# Minibinder design against a MerR family regulator

The target was the mercuric resistance operon regulatory protein, a MerR family transcriptional regulator from Alphaproteobacteria.

Target sequence: MTSSQKRDYTRGRLAKESGVNLETIRFYEKIGLMPDPPRTASGYRCYSIDHLKRLKFIRRSRELGFTNKEVRTLLEMMDGSYACDDVKTLALSHAGQIGEKIEALLRLKSALEGLAAECAGGETPDCKIIDHLYDL

Starting binder: MKKKKKKMSKKDKKKAKKIIKIFKEMYEEAKSPMVKEFGELNIEFVKSDNFDVEEDKKMILVLFKELYQLQKFNIEASKLIKKSANKYKKVIQ

Computed backbone of the complex, before any changes:
């Protein structure tokens, strides 16, 4: 019985468990967003649970719309050179930007729903949907 | 154990320039900060000492695909809005 949690993952397994493409992991390593992994005596790369956790954090942050530069800043803040207020400020700023995008999408959704309602029951199509999107 | 390639051959420099040109063409009209940042990051990587034309072929193809998919989503939304705006202008004039 061995606990090799620290060095259990190949790059391929890391990709499967993180949902990040294998080549994207290599890219992150080459640009310094992911640390280079240690190697076994046999020369194989060994990834730990900490590497998996970091990769999942990068993926989730990117899914929330953070750029790679912003993700790097977040990771550097978490490495102990930050105040909790700085992380809060960055998160609230990004949430504000997301809110503006949501607002624009809601206006588009409402416009489409309104135009679809005008087409309900009609036999002759009218392209009013396209005619009214300009005012959004 | 392989080391990072520190110097590109003349042939490899030509390939790197072509790769950079393709990235630039993919995002040049982008309005999204995410798309622009990702495209610029890819270019900075290709210019870096960490890039190896032969070892990183698959990585570059994946980066092209990811940038394309990100840009495609933004282009489709922008095209719909622009088309509607142009049609509306013709109706009200």

All structures and outcomes here were model predictions, not experimental measurements.

## Binder helices and loops

The first candidate combined M1D in a loop, F38N in helix 2 and D56Q in helix 3. The starting binder had no reliable placement on the target, so the old residues had no assignable contacts. Predicted binding weakened relative to the start. The candidate could not be placed either, leaving the cause unclear.

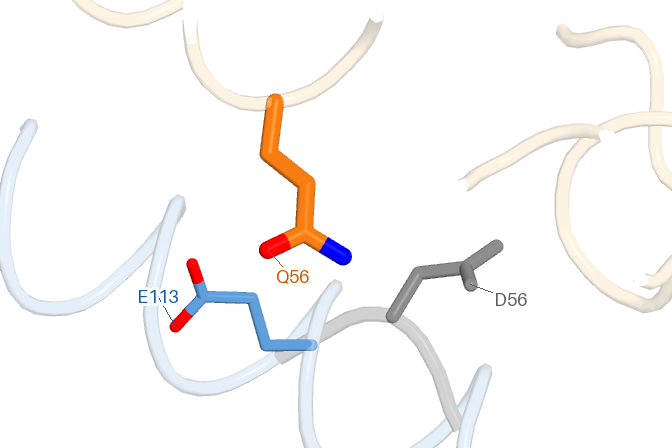
D56Q near target Glu113, with the old binder overlaid on the new pose, the old side chain gray, the new orange and the target blue. Dashes in these pictures mark polar contacts in a single prediction; only those that persist from model to model count as bonds in the text.

E66Y in helix 3 came with A85L and Y88I in helix 4, again without known contacts. Together they appeared to disfavor modelled binding. No dependable pose emerged to explain why.

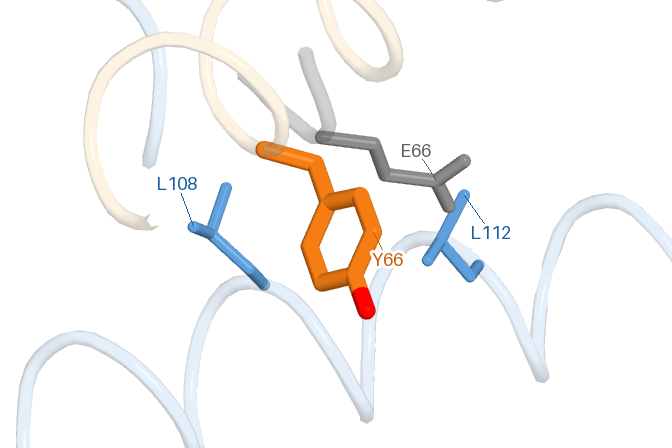
E66Y with target Leu108 and Leu112.

N42Q in helix 2 joined D56N and L63P in helix 3 of the same unplaced binder. This set was likely a setback. Proline can disrupt a helix, but there were no trustworthy contacts to interpret.

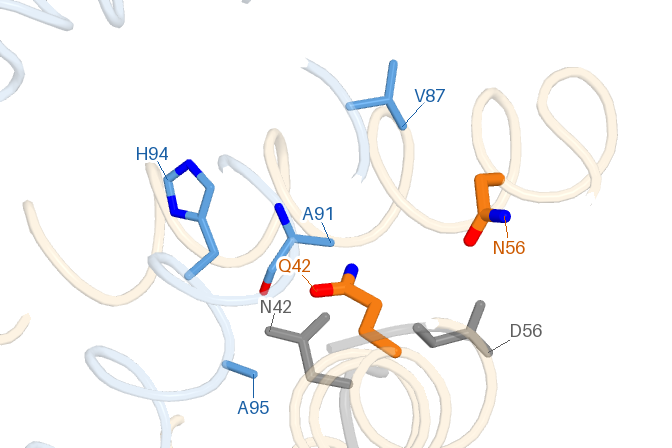
D56N and N42Q with target Val87, Ala91, His94 and Ala95.

I19M in helix 1, L70Y in helix 3 and the loop mutation K72I also began without assignable contacts. They greatly strengthened the predicted interaction, and this candidate became the incumbent. Binder Tyr70 lay against target Arg62 and Glu63, while Met19 and Ile72 made no lasting contact. The aromatic ring may have helped settle the pose by covering those long side chains, though no mutation was tested alone.

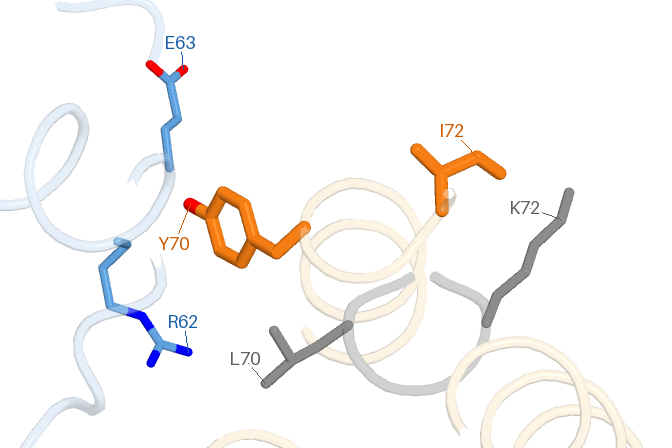
L70Y and K72I with target Arg62 and Glu63.

## Around target Phe27

The next candidate carried K2R, N42Q, M59K and Y70E. Binder Lys2 and Asn42 had grazed target Asp36 and Phe27, respectively. Met59 had nestled among target Glu23, Arg26, Phe27 and Lys30, and Tyr70 against Arg62 and Glu63. In predicted binding, the candidate fell far short of the incumbent. It had no reliable pose, perhaps partly because Lys59 brought positive charge toward two basic target residues.

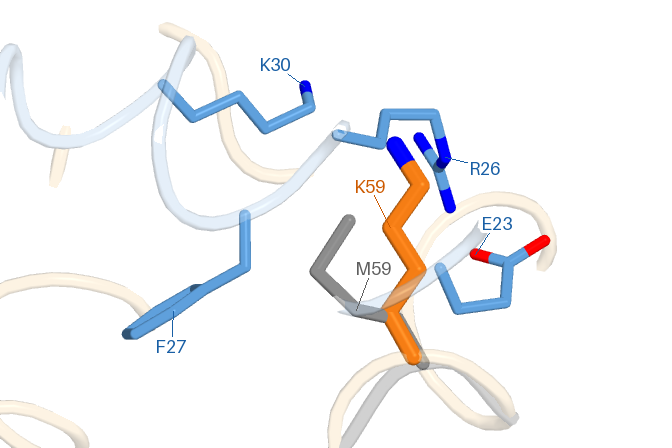
M59K overlaid on the earlier pose, with target Glu23, Arg26, Phe27 and Lys30.

N50H, L63M and I75S followed. The binder's loop residue Asn50 had hydrogen-bonded with target Lys30, Leu63 had rested on target Thr24 and Phe27, and Ile75 had no steady partner. The result was weaker computed binding. Met63 kept its partners, but His50 lost the bond to the Lys30 backbone, and binder Phe45 left Phe27. Either loss could have contributed.

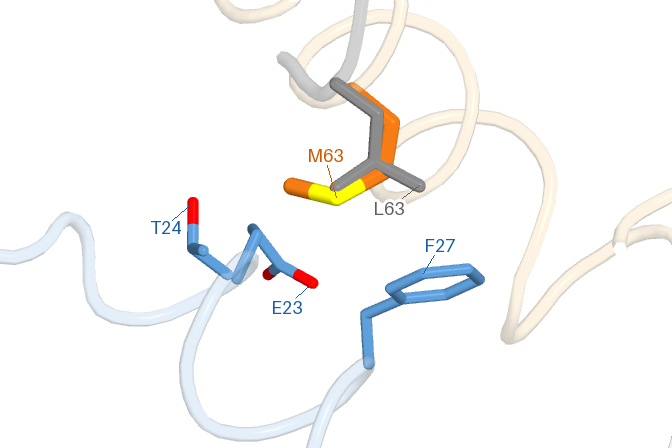
L63M with target Glu23, Thr24 and Phe27.

## Binder helix 2 and target Asn68

E37K, D56N and M59F were tried together. Binder Glu37 had formed a salt bridge with target Arg62, touched Thr67 and hydrogen-bonded to Asn68 and the Asn68–Lys69 backbone. Binder Asp56 had paired with target Arg26 and Lys30, which Met59 also touched. Predicted binding weakened sharply against the incumbent. No credible pose remained, plausibly because two acids facing basic partners had been removed.

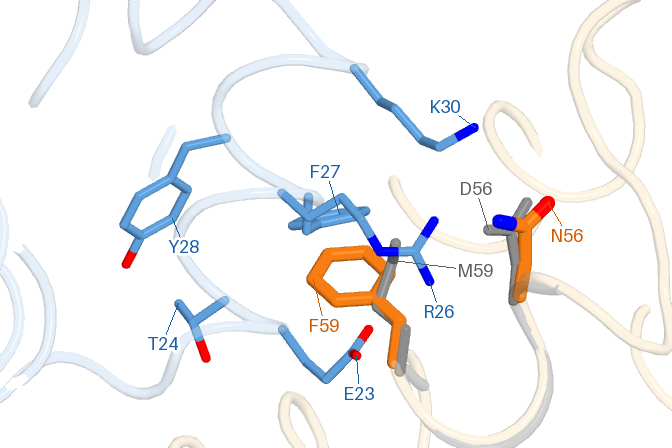
M59F and D56N overlaid on the earlier pose, with target Arg26, Phe27 and Lys30.

E37M, L41F and Y70S altered that Glu37 network, Leu41's contact with target Asn68, and Tyr70's with Arg62 and Glu63. As a group, they appeared to disfavor modelled binding strongly. The binder could no longer be placed. Methionine cannot reproduce a carboxylate's hydrogen bonds and serine offers little packing surface, either of which may have mattered.

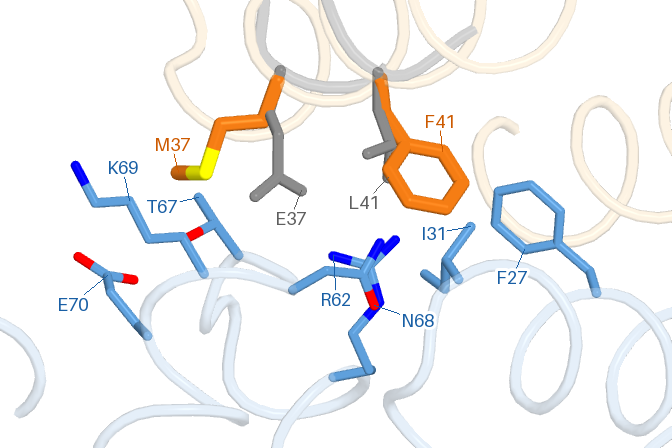
E37M and L41F overlaid on the earlier pose, with target Phe27, Arg62, Asn68 and Lys69.

## Binder helix 3 and target Asn21 to Lys30

In the candidate with N42V, V62T and L63S, the old residues had respectively brushed target Phe27, leaned on Asn21 and Glu23, and covered Thr24 and Phe27. It was likely a major setback. Thr62 kept its partners, but Val42 had no steady contact and Ser63 scarcely reached Phe27. Binder Phe45 also left Phe27, and Asn50 lost its bonds to target Lys30. Poorer burial of the target's aromatic ring was a plausible cause.

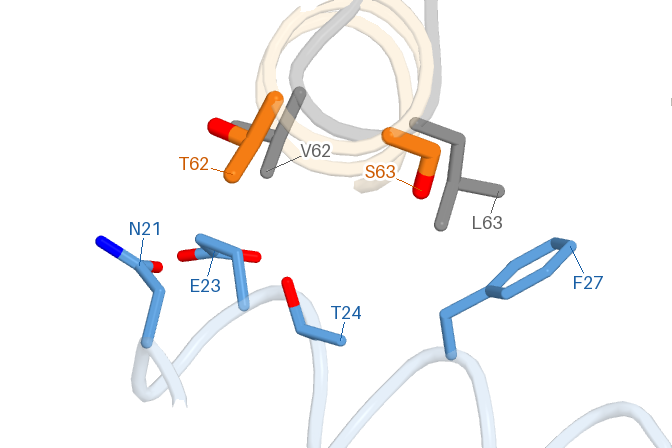
V62T and L63S with target Asn21, Glu23, Thr24 and Phe27.

D56Y, L63M and Y70E replaced the acid bridging target Arg26 and Lys30, the leucine on Thr24 and Phe27, and the ring on Arg62 and Glu63. They weakened the predicted interaction. Binder Tyr56 lay against Arg26 and Lys30, hydrogen-bonding to the latter, while binder Glu70 and Glu55 gained salt bridges to Arg62 and Arg26, respectively. These apparently did not offset losing Asp56's charge pairs, the Thr24 contact at position 63, and the hold of binder Phe45 on Phe27 and Asn50 on Lys30.

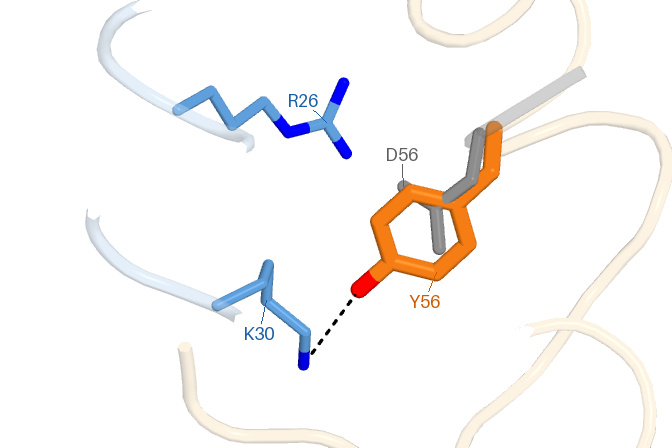
D56Y with target Arg26 and Lys30.

M59R, E66L and F73R changed the methionine beside target Arg26 and Phe27, a glutamate hydrogen-bonded to target Thr24, and a loop phenylalanine on target Leu105. This candidate's computed binding badly underperformed the incumbent's. Its placement was uncertain; charge repulsion at position 59 and the missing hydrogen bond were possible reasons.

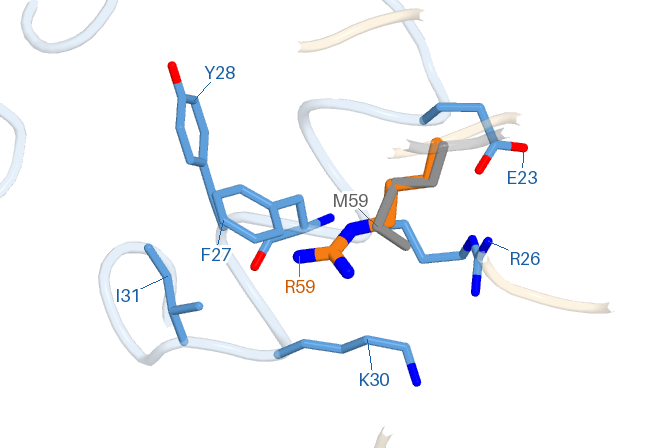
M59R overlaid on the earlier pose, with target Glu23, Arg26, Phe27 and Lys30.

## Binder helix 2 and the target's Gly65 loop

P33Y, M34E and L41Q accompanied another M59R. Binder Pro33 had skimmed target Thr67, Met34 had met Gly65, Leu41 had met Asn68, and Met59 had occupied its site by Phe27. They produced much weaker predicted binding. No dependable pose survived, possibly because several hydrophobic packing residues had become polar or charged.

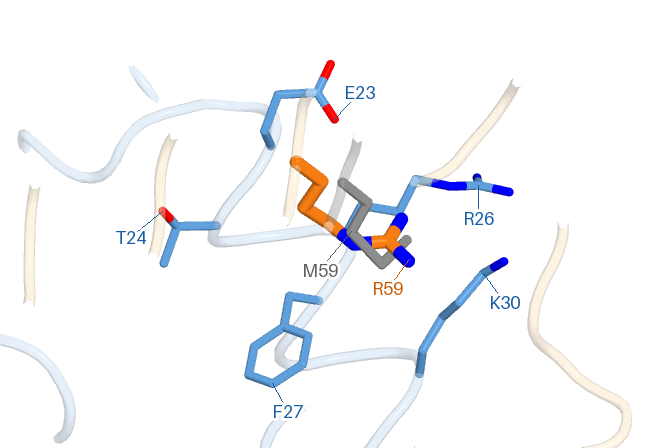
M59R with target Glu23, Thr24, Arg26, Phe27 and Lys30.

M1G, E37D, N42M and N50K came next. Binder Met1 had no steady partner, Glu37 had engaged target Arg62 and Thr67 to Lys69, Asn42 had grazed Phe27, and Asn50 had bonded with Lys30. Predicted binding improved, and all four mutations passed into the new incumbent.

Binder Met42 now packed against target Phe27, and Leu41 reached target Ile31. Asp37 kept the bonds to the Asn68–Lys69 backbone but gave up the Arg62 salt bridge and the other Asn68 bond. Lys50 retained only its own backbone's bond to Lys30, Met59 lost Lys30, and Gly1 stayed unengaged. Better hydrophobic packing may have outweighed the losses, although no single mutation could be credited.

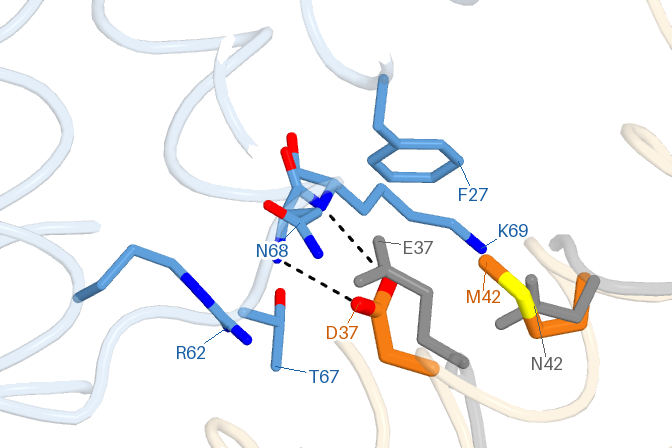
E37D and N42M with target Phe27, Arg62, Thr67, Asn68 and Lys69.

## Across binder helices 2 and 3

M59A, V62H and L63V changed residues that together had covered target Asn21, Glu23, Thr24, Arg26 and Phe27. The combination appeared to disfavor modelled binding heavily. His62 kept its partners, but Ala59 reached only Glu23 and Val63 only Phe27. Binder Met34 left target Arg62, while Asp37 gained a bond to Asn68. The shorter side chains probably left the interface underfilled.

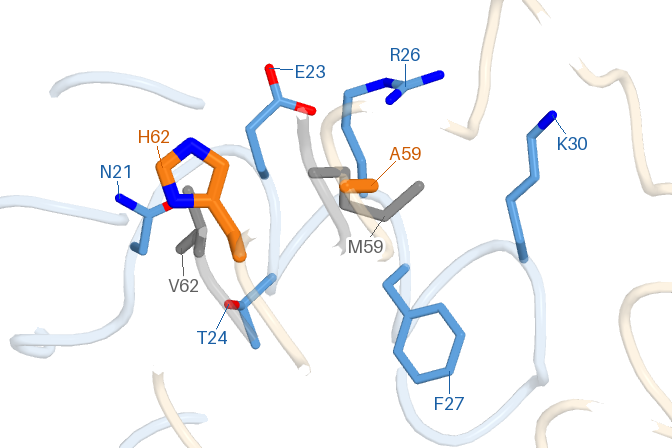
V62H and M59A with target Asn21, Glu23, Arg26 and Phe27.

L41I, F45W, D56T and V62L were then combined. Binder Leu41 had touched target Phe27, Ile31 and Asn68; Phe45, target Phe27 and Lys30; Asp56, target Arg26 and Lys30; and Val62, target Asn21 and Glu23. The set was likely a large setback. No reliable pose remained, perhaps reflecting altered shape around Phe27 and the missing salt bridges.

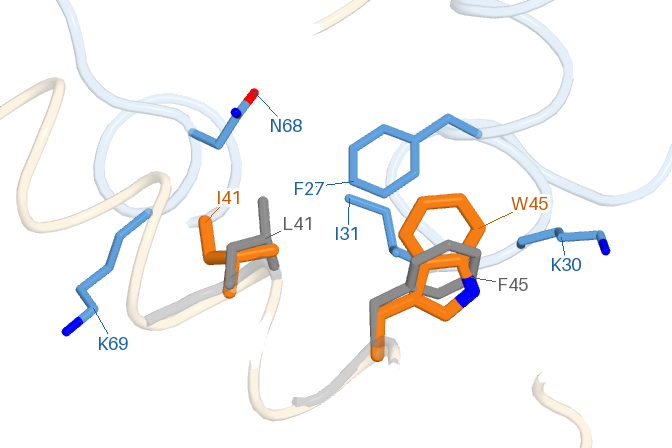
L41I and F45W overlaid on the earlier pose, with target Phe27, Lys30, Ile31 and Asn68.

M34W, K50Q, D56I and Y70E affected Met34's packing on target Arg62 and Gly65, Lys50's backbone bond to Lys30, Asp56's salt bridges, and Tyr70's contact with Arg62 and Glu63. They severely weakened the predicted interaction. The binder lost its defined placement, possibly because tryptophan crowded the target loop and isoleucine could not pair with charges.

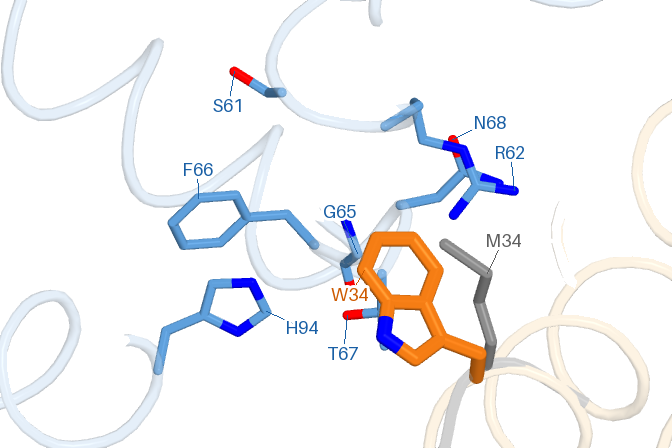
M34W overlaid on the earlier pose, with target Arg62, Gly65, Phe66 and Thr67.

Another candidate carried D37F, E55Y, M59Y and V62M. Binder Asp37 had held the target's Asn68–Lys69 backbone, and Glu55 had made a backbone bond to target Arg26 and a salt bridge with Lys30. Met59 and Val62 had flanked target Glu23. Computed binding trailed the incumbent's by a wide margin. The pose became uncertain, suggesting that the new rings fitted poorly or could not replace the acids.

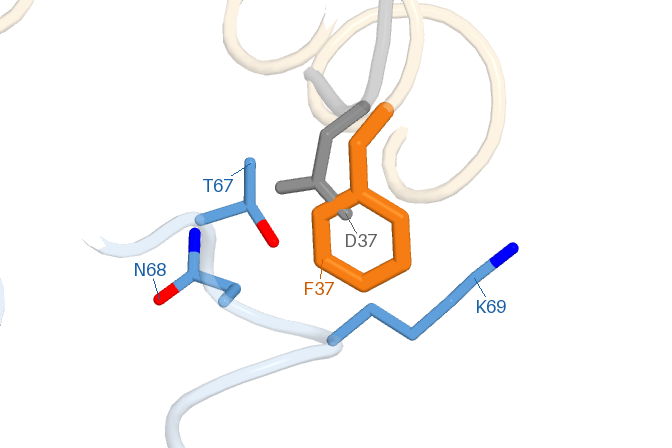
D37F overlaid on the earlier pose, with target Thr67, Asn68 and Lys69.

D37H, K50Q, E55W and M59K replaced the same two acids, the lysine bonded to target Lys30, and the methionine on Glu23, Arg26 and Phe27. The result was far weaker predicted binding. No contacts could be trusted, but losing acids and adding a lysine near the target's basic patch may have contributed.

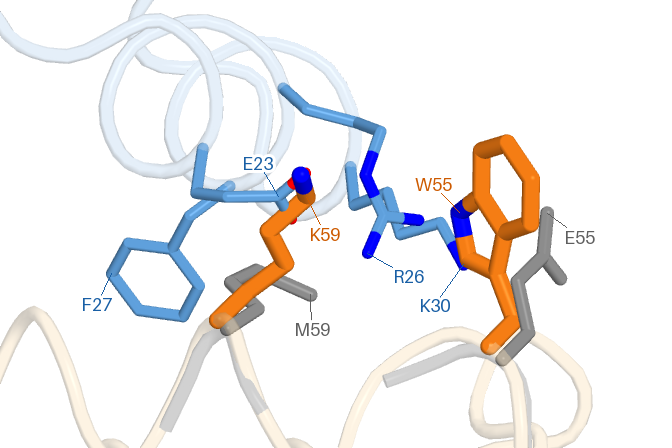
M59K and E55W overlaid on the earlier pose, with target Glu23, Arg26, Phe27 and Lys30.

## The whole interface

The best design carried I19M, L70Y and K72I, followed by M1G, E37D, N42M and N50K. It had a confidently modelled interface and was predicted to bind far better than the start.

Final binder: GKKKKKKMSKKDKKKAKKMIKIFKEMYEEAKSPMVKDFGELMIEFVKSDKFDVEEDKKMILVLFKELYQYQIFNIEASKLIKKSANKYKKVIQ

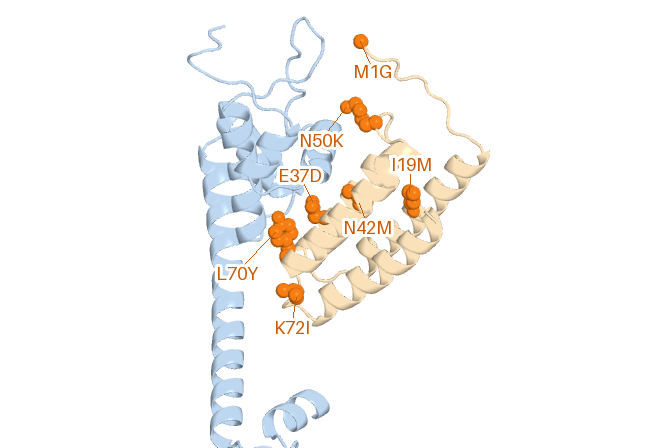
The final complex, with the target pale blue, the binder pale orange and side chains that differ from the start as orange spheres.

The predictions favored hydrophobic cover for target Phe27, supplied by binder Leu41, Met42, Phe45, Met59 and Leu63. Around this they favored acids: binder Glu55 and Asp56 facing target Arg26 and Lys30, Asp37 at the target's Asn68–Lys69 backbone, Glu40 paired with target Lys69, and Glu66 bonded to target Thr24. Binder Tyr70 and Met34 added packing at target Arg62, as did Val62 at target Asn21 and Glu23.

Mutations always came in groups, so individual preferences remained inferences. Still, every candidate that replaced binder Met59, whether with a basic, aromatic or small residue, fared far worse. The predictions also disfavored candidates that shortened Leu63, removed the acid at binder position 37 or 56, or traded Tyr70 for serine or glutamate.